Nanobody variants against a helical face of lactose transporter subunit IIA

The site posed a problem of mixed chemistry: one binder had to cover exposed hydrophobic side chains while satisfying the polar and charged groups scattered among them. The target was subunit IIA of the bacterial lactose-specific phosphotransferase system (PTS), and the binder was a 121-residue nanobody. All structures and outcomes were computed rather than measured, so every effect on binding is a prediction.

Target sequence: MEKYEQIAFQIISNVGMAKSTFMEAISKSKEGNYTDADNLLKEGNQYLIDGHKVHKDLIQEEAKGESIPMNLLLVHAEDQLMSSEIIKEMAKELIYIHKHYKNN

Starting nanobody: QVQLVESGGGLVQAGGSLRLSCAASGFTYKIPQTWWYRQAPGKEREWVAAIDNLEGITWYADSVKGRFTISRDNAKNTVYLQMNSLKPEDTAVYYCNVQAGSSSGKLKEYWGQGTQVTVSA

Co-folded model of the target and the binder:
């Protein structure tokens, strides 16, 4: 019980950092700081990779026959992993737009 | 660099209230997920409360549910722990803890120096 709350907290911590980092990358591209924007995209993607890694460990535990309790906190963490992948792709597109249309 | 400073501790009678603050500096663009821990003399440090870095969802240890409330003021980069109906068993050094990001994309754990809470019978 407490173990799976801690796992969910770890996923959420990474997801929250990833989302904010992608939003900051967009902000930097609005300012014309494309080097910073690209670095923030890389940073954000690493948080997302780490969030998925924690989730994969949980799936592997279930595959070994461990009964994993499904609670709303874990479901929320999983939903946020998926939404963060979408935010990453949108950040890439928005940075591209600002980089190529900054004077328009 | 990230720094955490706890404040608001002190001596209070049982049944009283205190509000702890965890002021954070060195963050570039958001307040990270924050935990409160406490450590009584001769005991292991134990988790007390948490607030996430997404919607601000809060969690509490069973021993403090209904008495303690964690909250966050993003404008001040400060997390609070409101402690009501205090008991002598709540006597401890209270620490805030965050997981803050770095350019490598790895979360790093940071601790404050702690603030003493003493609840007299």
């Amino acid at each position: 019980m407490e173990k799976y709350e801690q796992i969910a907290f770890q996923i959420i911590s990474n997801v929250g950092m990833a989302k904010s980092t992608f939003m900051e990358a967009i902000s930097k591209s609005k300012e014309g700081n494309y080097t910073d924007a690209d670095n923030l995209l890389k940073e954000g993607n690493q948080y997302l990779i780490d969030g998925h890694k924690v989730h994969k460990d949980l799936i592997q535990e279930e595959a070994k026959g461990e009964s994993i309790p499904m609670n709303l906190l874990l479901v929320h963490a999983e939903d946020q992993l998926m939404s963060s992948e979408i935010i990453k792709e949108m950040a890439k597109e928005l940075i591209y737009i600002h980089k190529h249309y900054k004077n328009n | 660099q990230v720094q955490l400073v706890e404040s608001g501790g002190g001596l209070v009678q049982a049944g009283g209230s205190l509000r702890l603050s965890c002021a954070a500096s060195g963050f570039t663009y958001k307040i990270p997920q924050t935990w409160w821990y406490r450590q009584a003399p001769g005991k292991e440090r134990e988790w007390v409360a948490a607030i996430d870095n997404l919607e601000g969802i809060t969690w509490y240890a069973d021993s403090v549910k209904g008495r303690f409330t964690i909250s966050r003021d993003n404008a001040k980069n400060t997390v609070y722990l409101q402690m009501n109906s205090l008991k002598p068993e709540d006597t401890a050094v209270y620490y805030c803890n965050v997981q803050a990001g770095s350019s490598s994309g790895k979360l790093k754990e940071y601790w404050g120096q702690g603030t003493q809470v003493t609840v007299s019978a």

Numbering ran sequentially along each chain and followed no antibody scheme. Every mutation was in the binder, made on the parent sequence, meaning the best design so far. At the start, the nanobody's CDR1 loop reached target F9, S13 and S20 through E24, CDR2 covered the area around target F9, I12 and G16, and CDR3 lay against target S13, Y47 and D50.

The first variant was Y29K+G101Y+S103L. In CDR1, Y29 had hydrogen-bonded to target T21 and E43 and rested against T21 and E24. In CDR3, G101 had grazed target M17 and Y47, and S103 had grazed E43. According to the structural model, the combination sharply decreased binding. No reliable pose emerged. Losing the tyrosine or crowding CDR3 could each have been responsible.

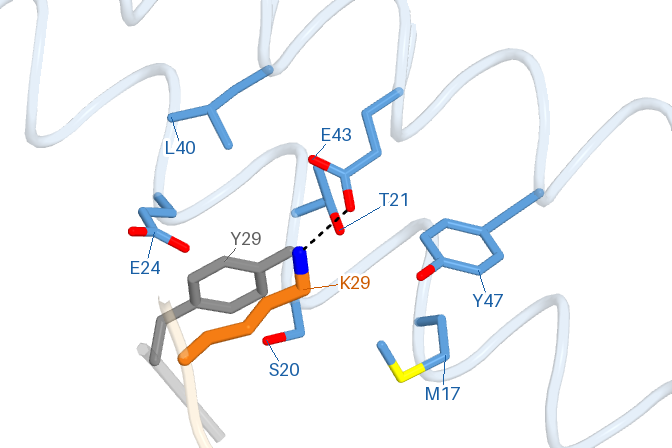
Y29K near target T21, E24 and E43, with the old side chain in gray, the new one in orange and target residues in blue. Dashes in these pictures mark polar contacts in a single prediction; the text follows the consensus of the predictions, so the two can differ.

K106M changed a CDR3 lysine that had formed a salt bridge with target D50 while lying near the like charge of target K53. Predicted affinity fell far below that of the parent sequence, and the binder could not be placed with confidence. Methionine has similar length but no charge, so the missing salt bridge was a possible cause, though no structure confirmed it.

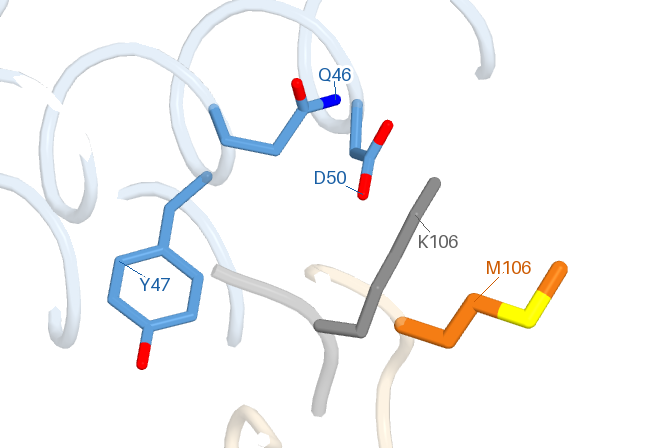
K106M laid onto the parent pose, with target Q46, Y47 and D50.

A50V enlarged a CDR2 alanine that had made no steady contact with the target. Predicted affinity improved, and the variant became the parent sequence. V50 packed against target F9, and binder W59 gained packing and a hydrogen bond with target E5, although binder Y29 lost its bond to target E43. The two added methyl groups probably filled space beside the phenyl ring.

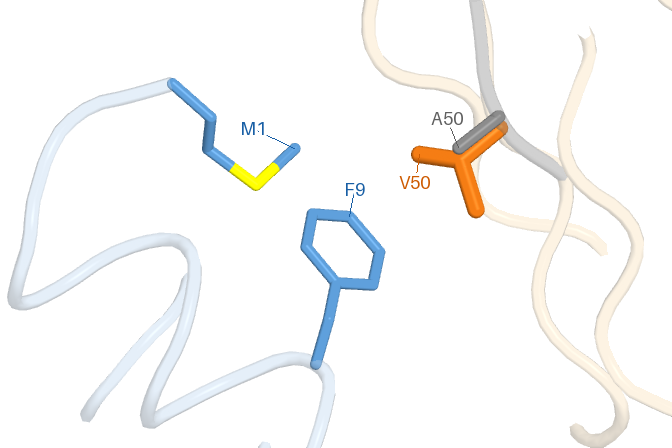
A50V with target M1 and F9.

I57L+K106R altered a CDR2 isoleucine that had leaned on target H76 and the lysine paired with target D50. Compared with the parent sequence, this binder showed a predicted gain in affinity, and both mutations were kept. L57 now lay against target F9, while R106 preserved the salt bridge and packed on target Q46 and D50. Better cover of the ring and arginine's broader charged group were both plausible contributors.

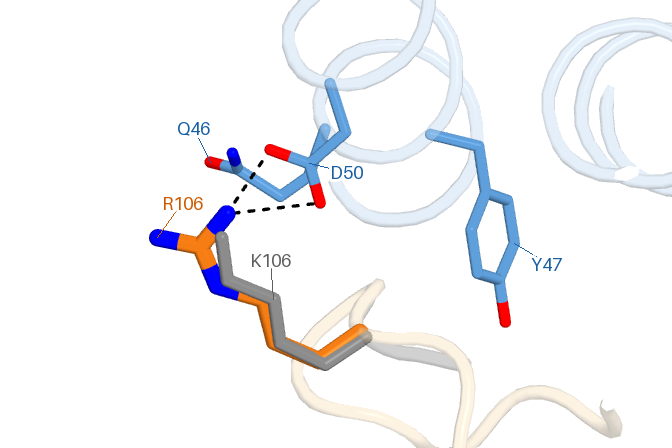
K106R with target Q46, Y47 and D50.

S103T added a methyl group to the CDR3 serine that had only brushed target E43. The model indicated decreased binding. T103 had no steady contact, and the backbone of neighboring S102 lost its hydrogen bond to target Y47. Branching close to the backbone may have shifted the loop without supplying anything in return.

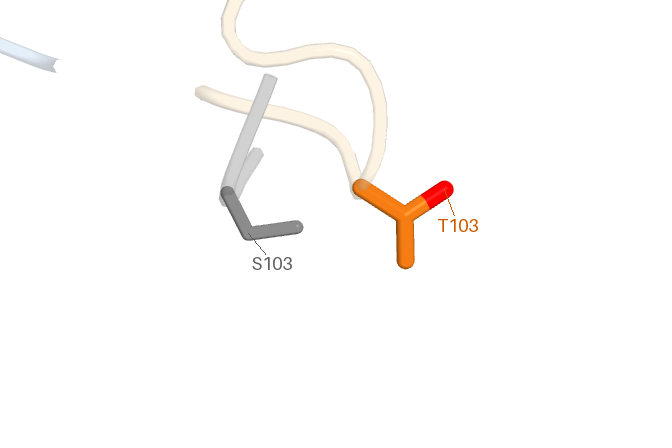
S103T with the old binder laid onto the new pose and no target residue close enough to draw.

Next came D52Q+L54S+G101A. In CDR2, D52 had rested on target I12, and L54 on target I12, G16 and Q80; G101 had been at the edge of target M17 and Y47. Computed affinity dropped steeply relative to the parent sequence, with no dependable pose. Replacing leucine with a small polar serine probably sacrificed hydrophobic contact, but its effect could not be separated from the other two.

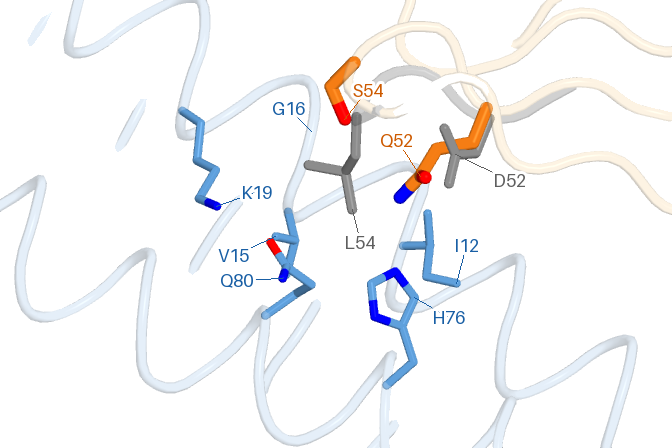
L54S and D52Q laid onto the parent pose, with target I12, V15, G16 and Q80.

N53Y replaced a CDR2 asparagine that had hydrogen-bonded to the backbone of target S13 and sat against G16. Predicted affinity was greatly diminished, and the model found no convincing complex. A glycine lets a partner approach a helix closely, so there may have been room for a compact amide but not for a tyrosine ring.

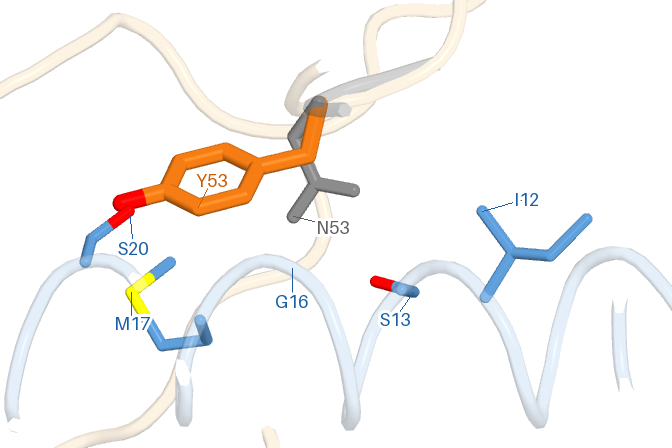
N53Y laid onto the parent pose, with target S13, G16 and M17.

R106E reversed the charge of the residue that had packed on target Q46 and formed the salt bridge with D50. The binder showed essentially no change in predicted affinity, and the parent sequence stayed. E106 made no steady contact, and other CDR3 contacts changed too. The side-chain bond from Q99 to target S13 gave way to backbone bonds from Q99 and G101, A100 met target M17, and S102 let go of target Y47. This rearrangement may have compensated. The salt bridge thus appeared dispensable, and its loss alone was a poor explanation for K106M.

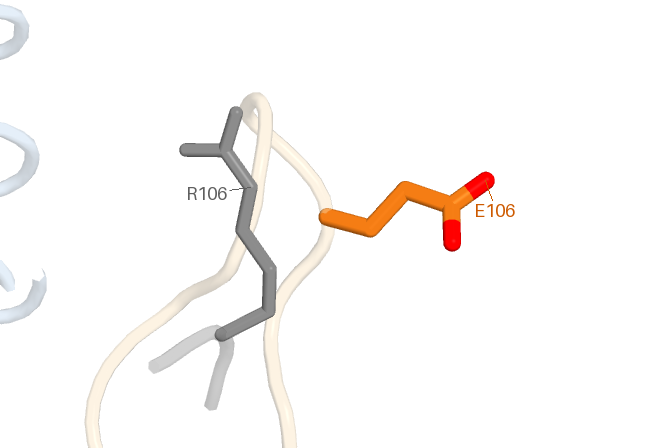
R106E with the old binder laid onto the new pose and no target residue close enough to draw.

D52Y+G101Y put aromatic rings in place of the aspartate against target I12 and the glycine skimming target M17 and Y47. In the model, binding decreased severely and no trustworthy pose remained. Either ring might have been too bulky. Every replacement of G101 had accompanied a large predicted loss, but none was tested alone.

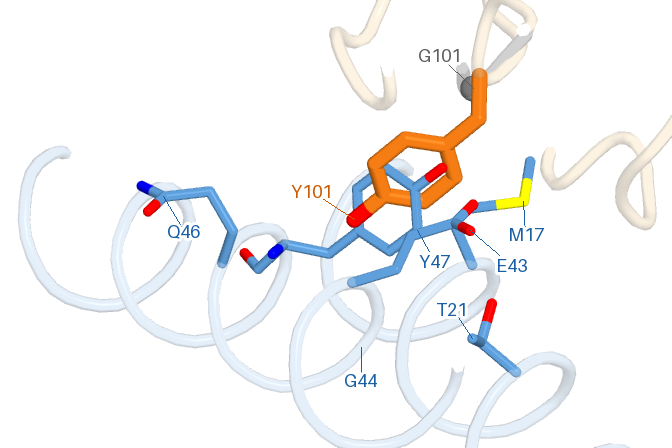
G101Y laid onto the parent pose, with target M17, E43 and Y47.

Q33I+V50A+Q99E touched all three loops. Q33 had bonded to the backbone of target F9 and packed on F9 and S13, V50 had covered F9, and Q99 had bonded to target S13. Predicted affinity was far lower than for the parent sequence, and the placement was uncertain. Isoleucine cannot make the side-chain hydrogen bond, alanine undid an earlier gain, and glutamate put a charge where an amide had been, so all three were suspect.

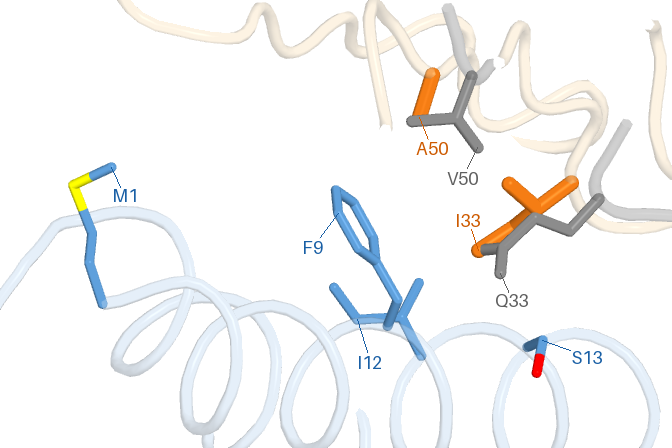
Q33I and V50A with target F9, I12 and S13.

In Y29F+G105S+L107R, the tyrosine had rested on target E24, and G105 had lightly touched target E43, Q46, Y47 and D50. L107, in CDR3, had nestled among target S13, N14, M17 and Y47. Expected affinity was diminished versus the parent sequence. F29 packed on target M17, S20 and E24, but neither S105 nor R107 held a contact. CDR3 formed new backbone bonds to target Y47 and D50, while Q99 and S102 lost their hydrogen bonds. These exchanges may not have made up for the leucine's packing.

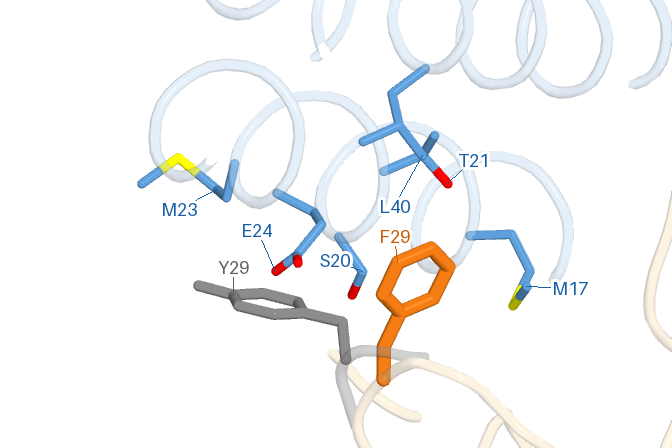
Y29F with target M17, S20 and E24.

S103Y placed a large ring at the serine on the fringe of target E43. Predicted affinity was about the same as for the parent sequence, which was retained. Y103 packed on target E43, Q46 and Y47, and its backbone bonded to D50. However, binder Q99 traded its side-chain bond to target S13 for a backbone one, S102 lost target Y47, and R106 no longer packed on target D50. Gains and losses seemed to cancel.

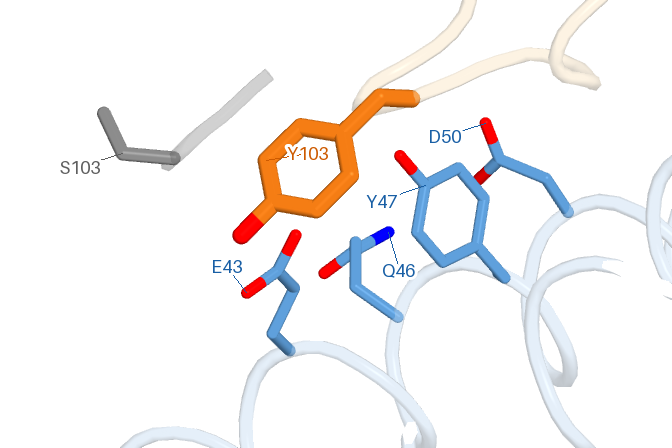
S103Y with the old binder laid onto the new pose, beside target E43, Q46, Y47 and D50.

W35F+V50L+L57I reshaped three residues that had all lain against target F9, with W35 of CDR1 also reaching target M1. According to the model, binding decreased greatly. The pose shifted: F35 and L50 still touched F9, I57 merely grazed target H76, and binder Q33 moved from target F9 and S13 to I12 and G16. All three replacements were hydrophobic, which suggested that shape mattered here as well.

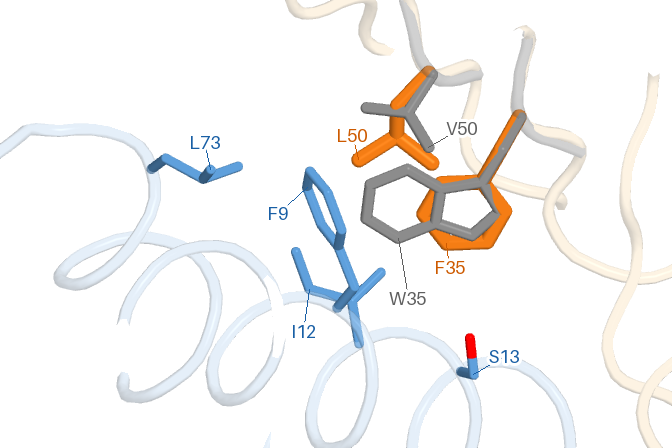
V50L and W35F with the old binder laid onto the new pose, beside target F9, I12 and L73.

Y29W+W35N+T58W changed the tyrosine on target E24, the tryptophan on target M1 and F9, and a CDR2 threonine with no steady contact. Computed affinity increased, and this variant became the parent sequence. The binder settled into a shifted pose, in which W29 hydrogen-bonded to target E43, N35 had no steady contact, and W58 just brushed target F9. Binder K30 and Q33 gained hydrogen bonds to target S20 and S13, respectively, and P32 packed on S13, while D52 left target I12. The reseating of CDR1 may have outweighed the lost packing, but no single mutation could be credited.

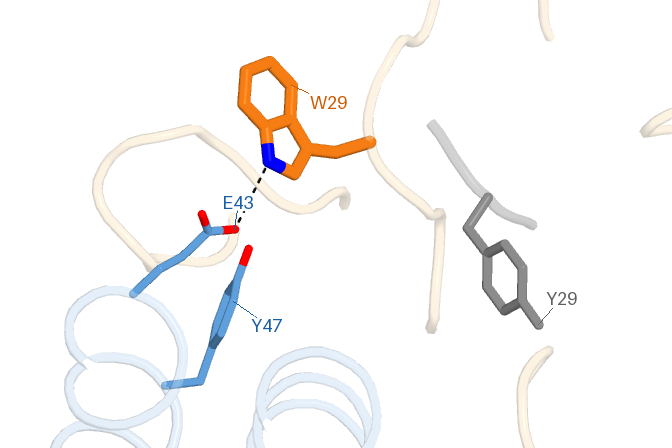
Y29W with the old binder laid onto the new pose, beside target E43 and Y47.

L57A+S103R+G105P altered the leucine on target F9, the serine near target E43, and a glycine that now shared a backbone-to-backbone hydrogen bond with target Y47. Predicted affinity was much diminished, and no credible pose was obtained. Alanine would cover less of F9, and proline restricts the backbone and has no amide hydrogen to donate. Either could have mattered, as could the arginine.

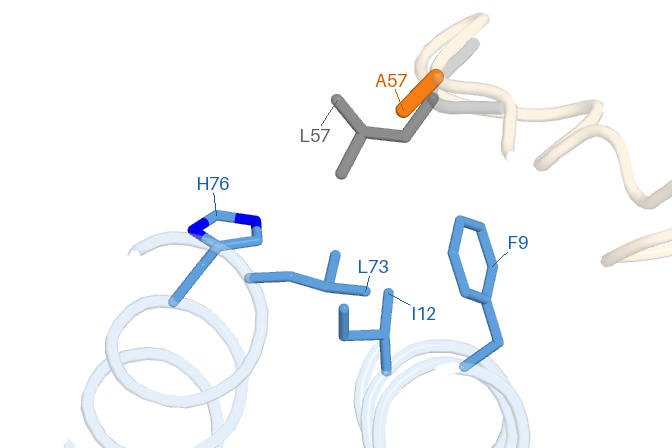
L57A laid onto the parent pose, with target F9, I12, L73 and H76.

L57I+S103Y again changed the leucine against target F9 and the serine bordering target E43. This binder showed a large predicted loss of affinity and could not be positioned reliably. S103Y had been neutral in an earlier parent, which cast suspicion on the isoleucine. Yet the starting design had accommodated I57, and the pose had since moved, so the cause remained open.

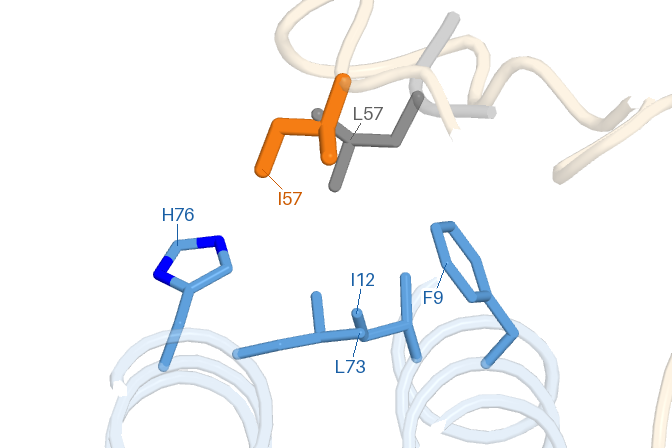
L57I with target F9, I12, L73 and H76.

S104K lengthened a CDR3 serine that had made only glancing contact with target Q46. In the model, binding was roughly unaffected, and the mutation was not kept. K104 touched Q46 just as lightly, although binder W29 lost its bond to target E43. The lysine probably pointed mostly into solvent.

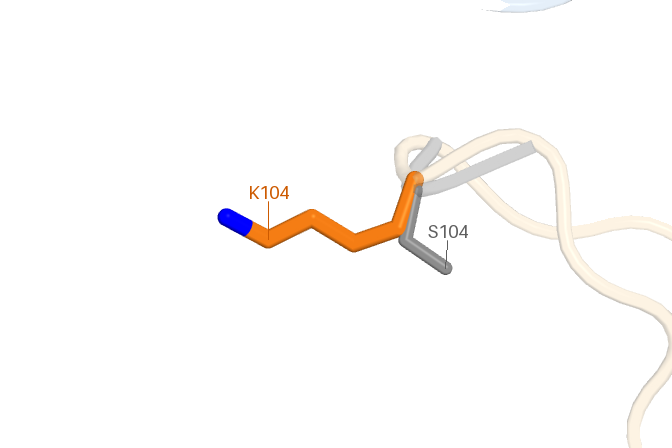
S104K, with no target residue close enough to draw.

L107R, this time alone, replaced the leucine packed against target S13, N14 and Y47. Predicted affinity fell far short of the parent sequence, and no well-defined complex emerged. Together with the earlier variant in which R107 held no contact, this suggested that the spot suited a compact hydrophobic side chain better than a long charged one.

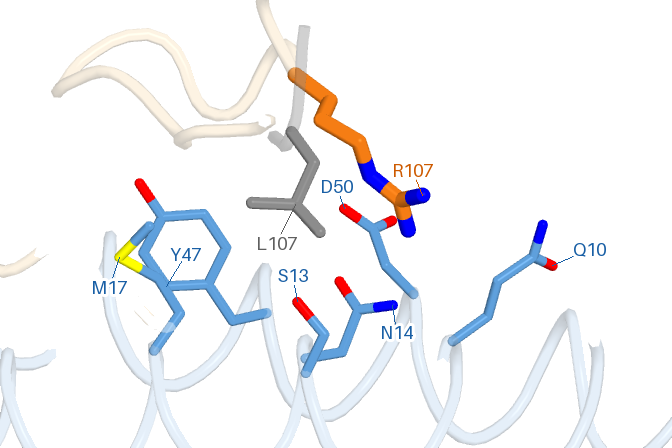
L107R with target S13, N14, M17 and Y47.

D52E+L54Y+G105R enlarged the aspartate now on target F9, the leucine on target G16 and M17, and the glycine bonded to target Y47. Expected affinity declined steeply. E52 packed on target F9 and I12, Y54 kept only G16, and R105 lay on target E43 and Q46. The backbone bonds from binder positions 102 and 105 to target Y47 disappeared, as did the bond from W29 to target E43. The larger side chains may have prevented the close approach those bonds needed.

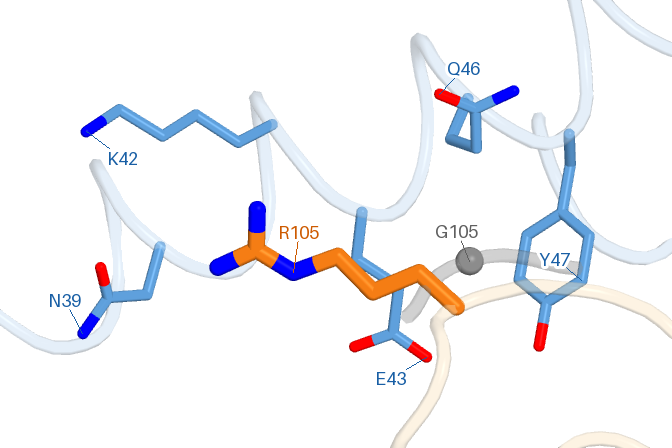
G105R with target E43, Q46 and Y47.

The best design overall carried Y29W+W35N+A50V+I57L+T58W+K106R. Its modeled interface was confident, and its predicted affinity was far above that of the start.

Final nanobody: QVQLVESGGGLVQAGGSLRLSCAASGFTWKIPQTNWYRQAPGKEREWVAVIDNLEGLWWYADSVKGRFTISRDNAKNTVYLQMNSLKPEDTAVYYCNVQAGSSSGRLKEYWGQGTQVTVSA

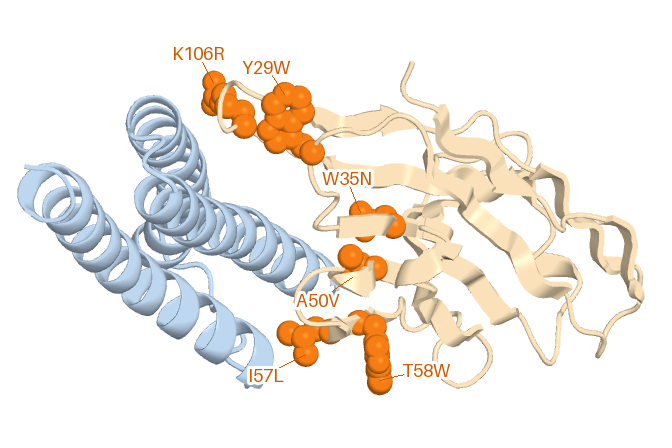
The whole final complex, with the target in pale blue, the binder in pale orange and side chains that differ from the start as orange spheres.

The predictions favored a fitted hydrophobic cover over target F9, supplied by binder V50, L57 and W59, with valine at 50 the only gain isolated by a single mutation. Along the same target helix, they favored compact N53, leucine at 54 against G16 and M17, and hydrogen bonds from binder Q33 to the F9 backbone and S13, from K30 to S20, and from Q99 to Q10. Binder W29 reached across to target E43.

Around target Y47, the predictions favored leucine at binder position 107 and small residues at 101, 102 and 105, the latter two bonding through their backbones. The evidence for the glycines came only from combined mutations. Arginine at 106 paired with target D50, although glutamate was tolerated in an earlier parent, and position 104 accepted lysine without benefit. The clearest changes to avoid were tyrosine at 53, methionine at 106, arginine at 107 and, less severely, threonine at 103. Added bulk brought no predicted benefit when its new contacts came at the expense of existing ones.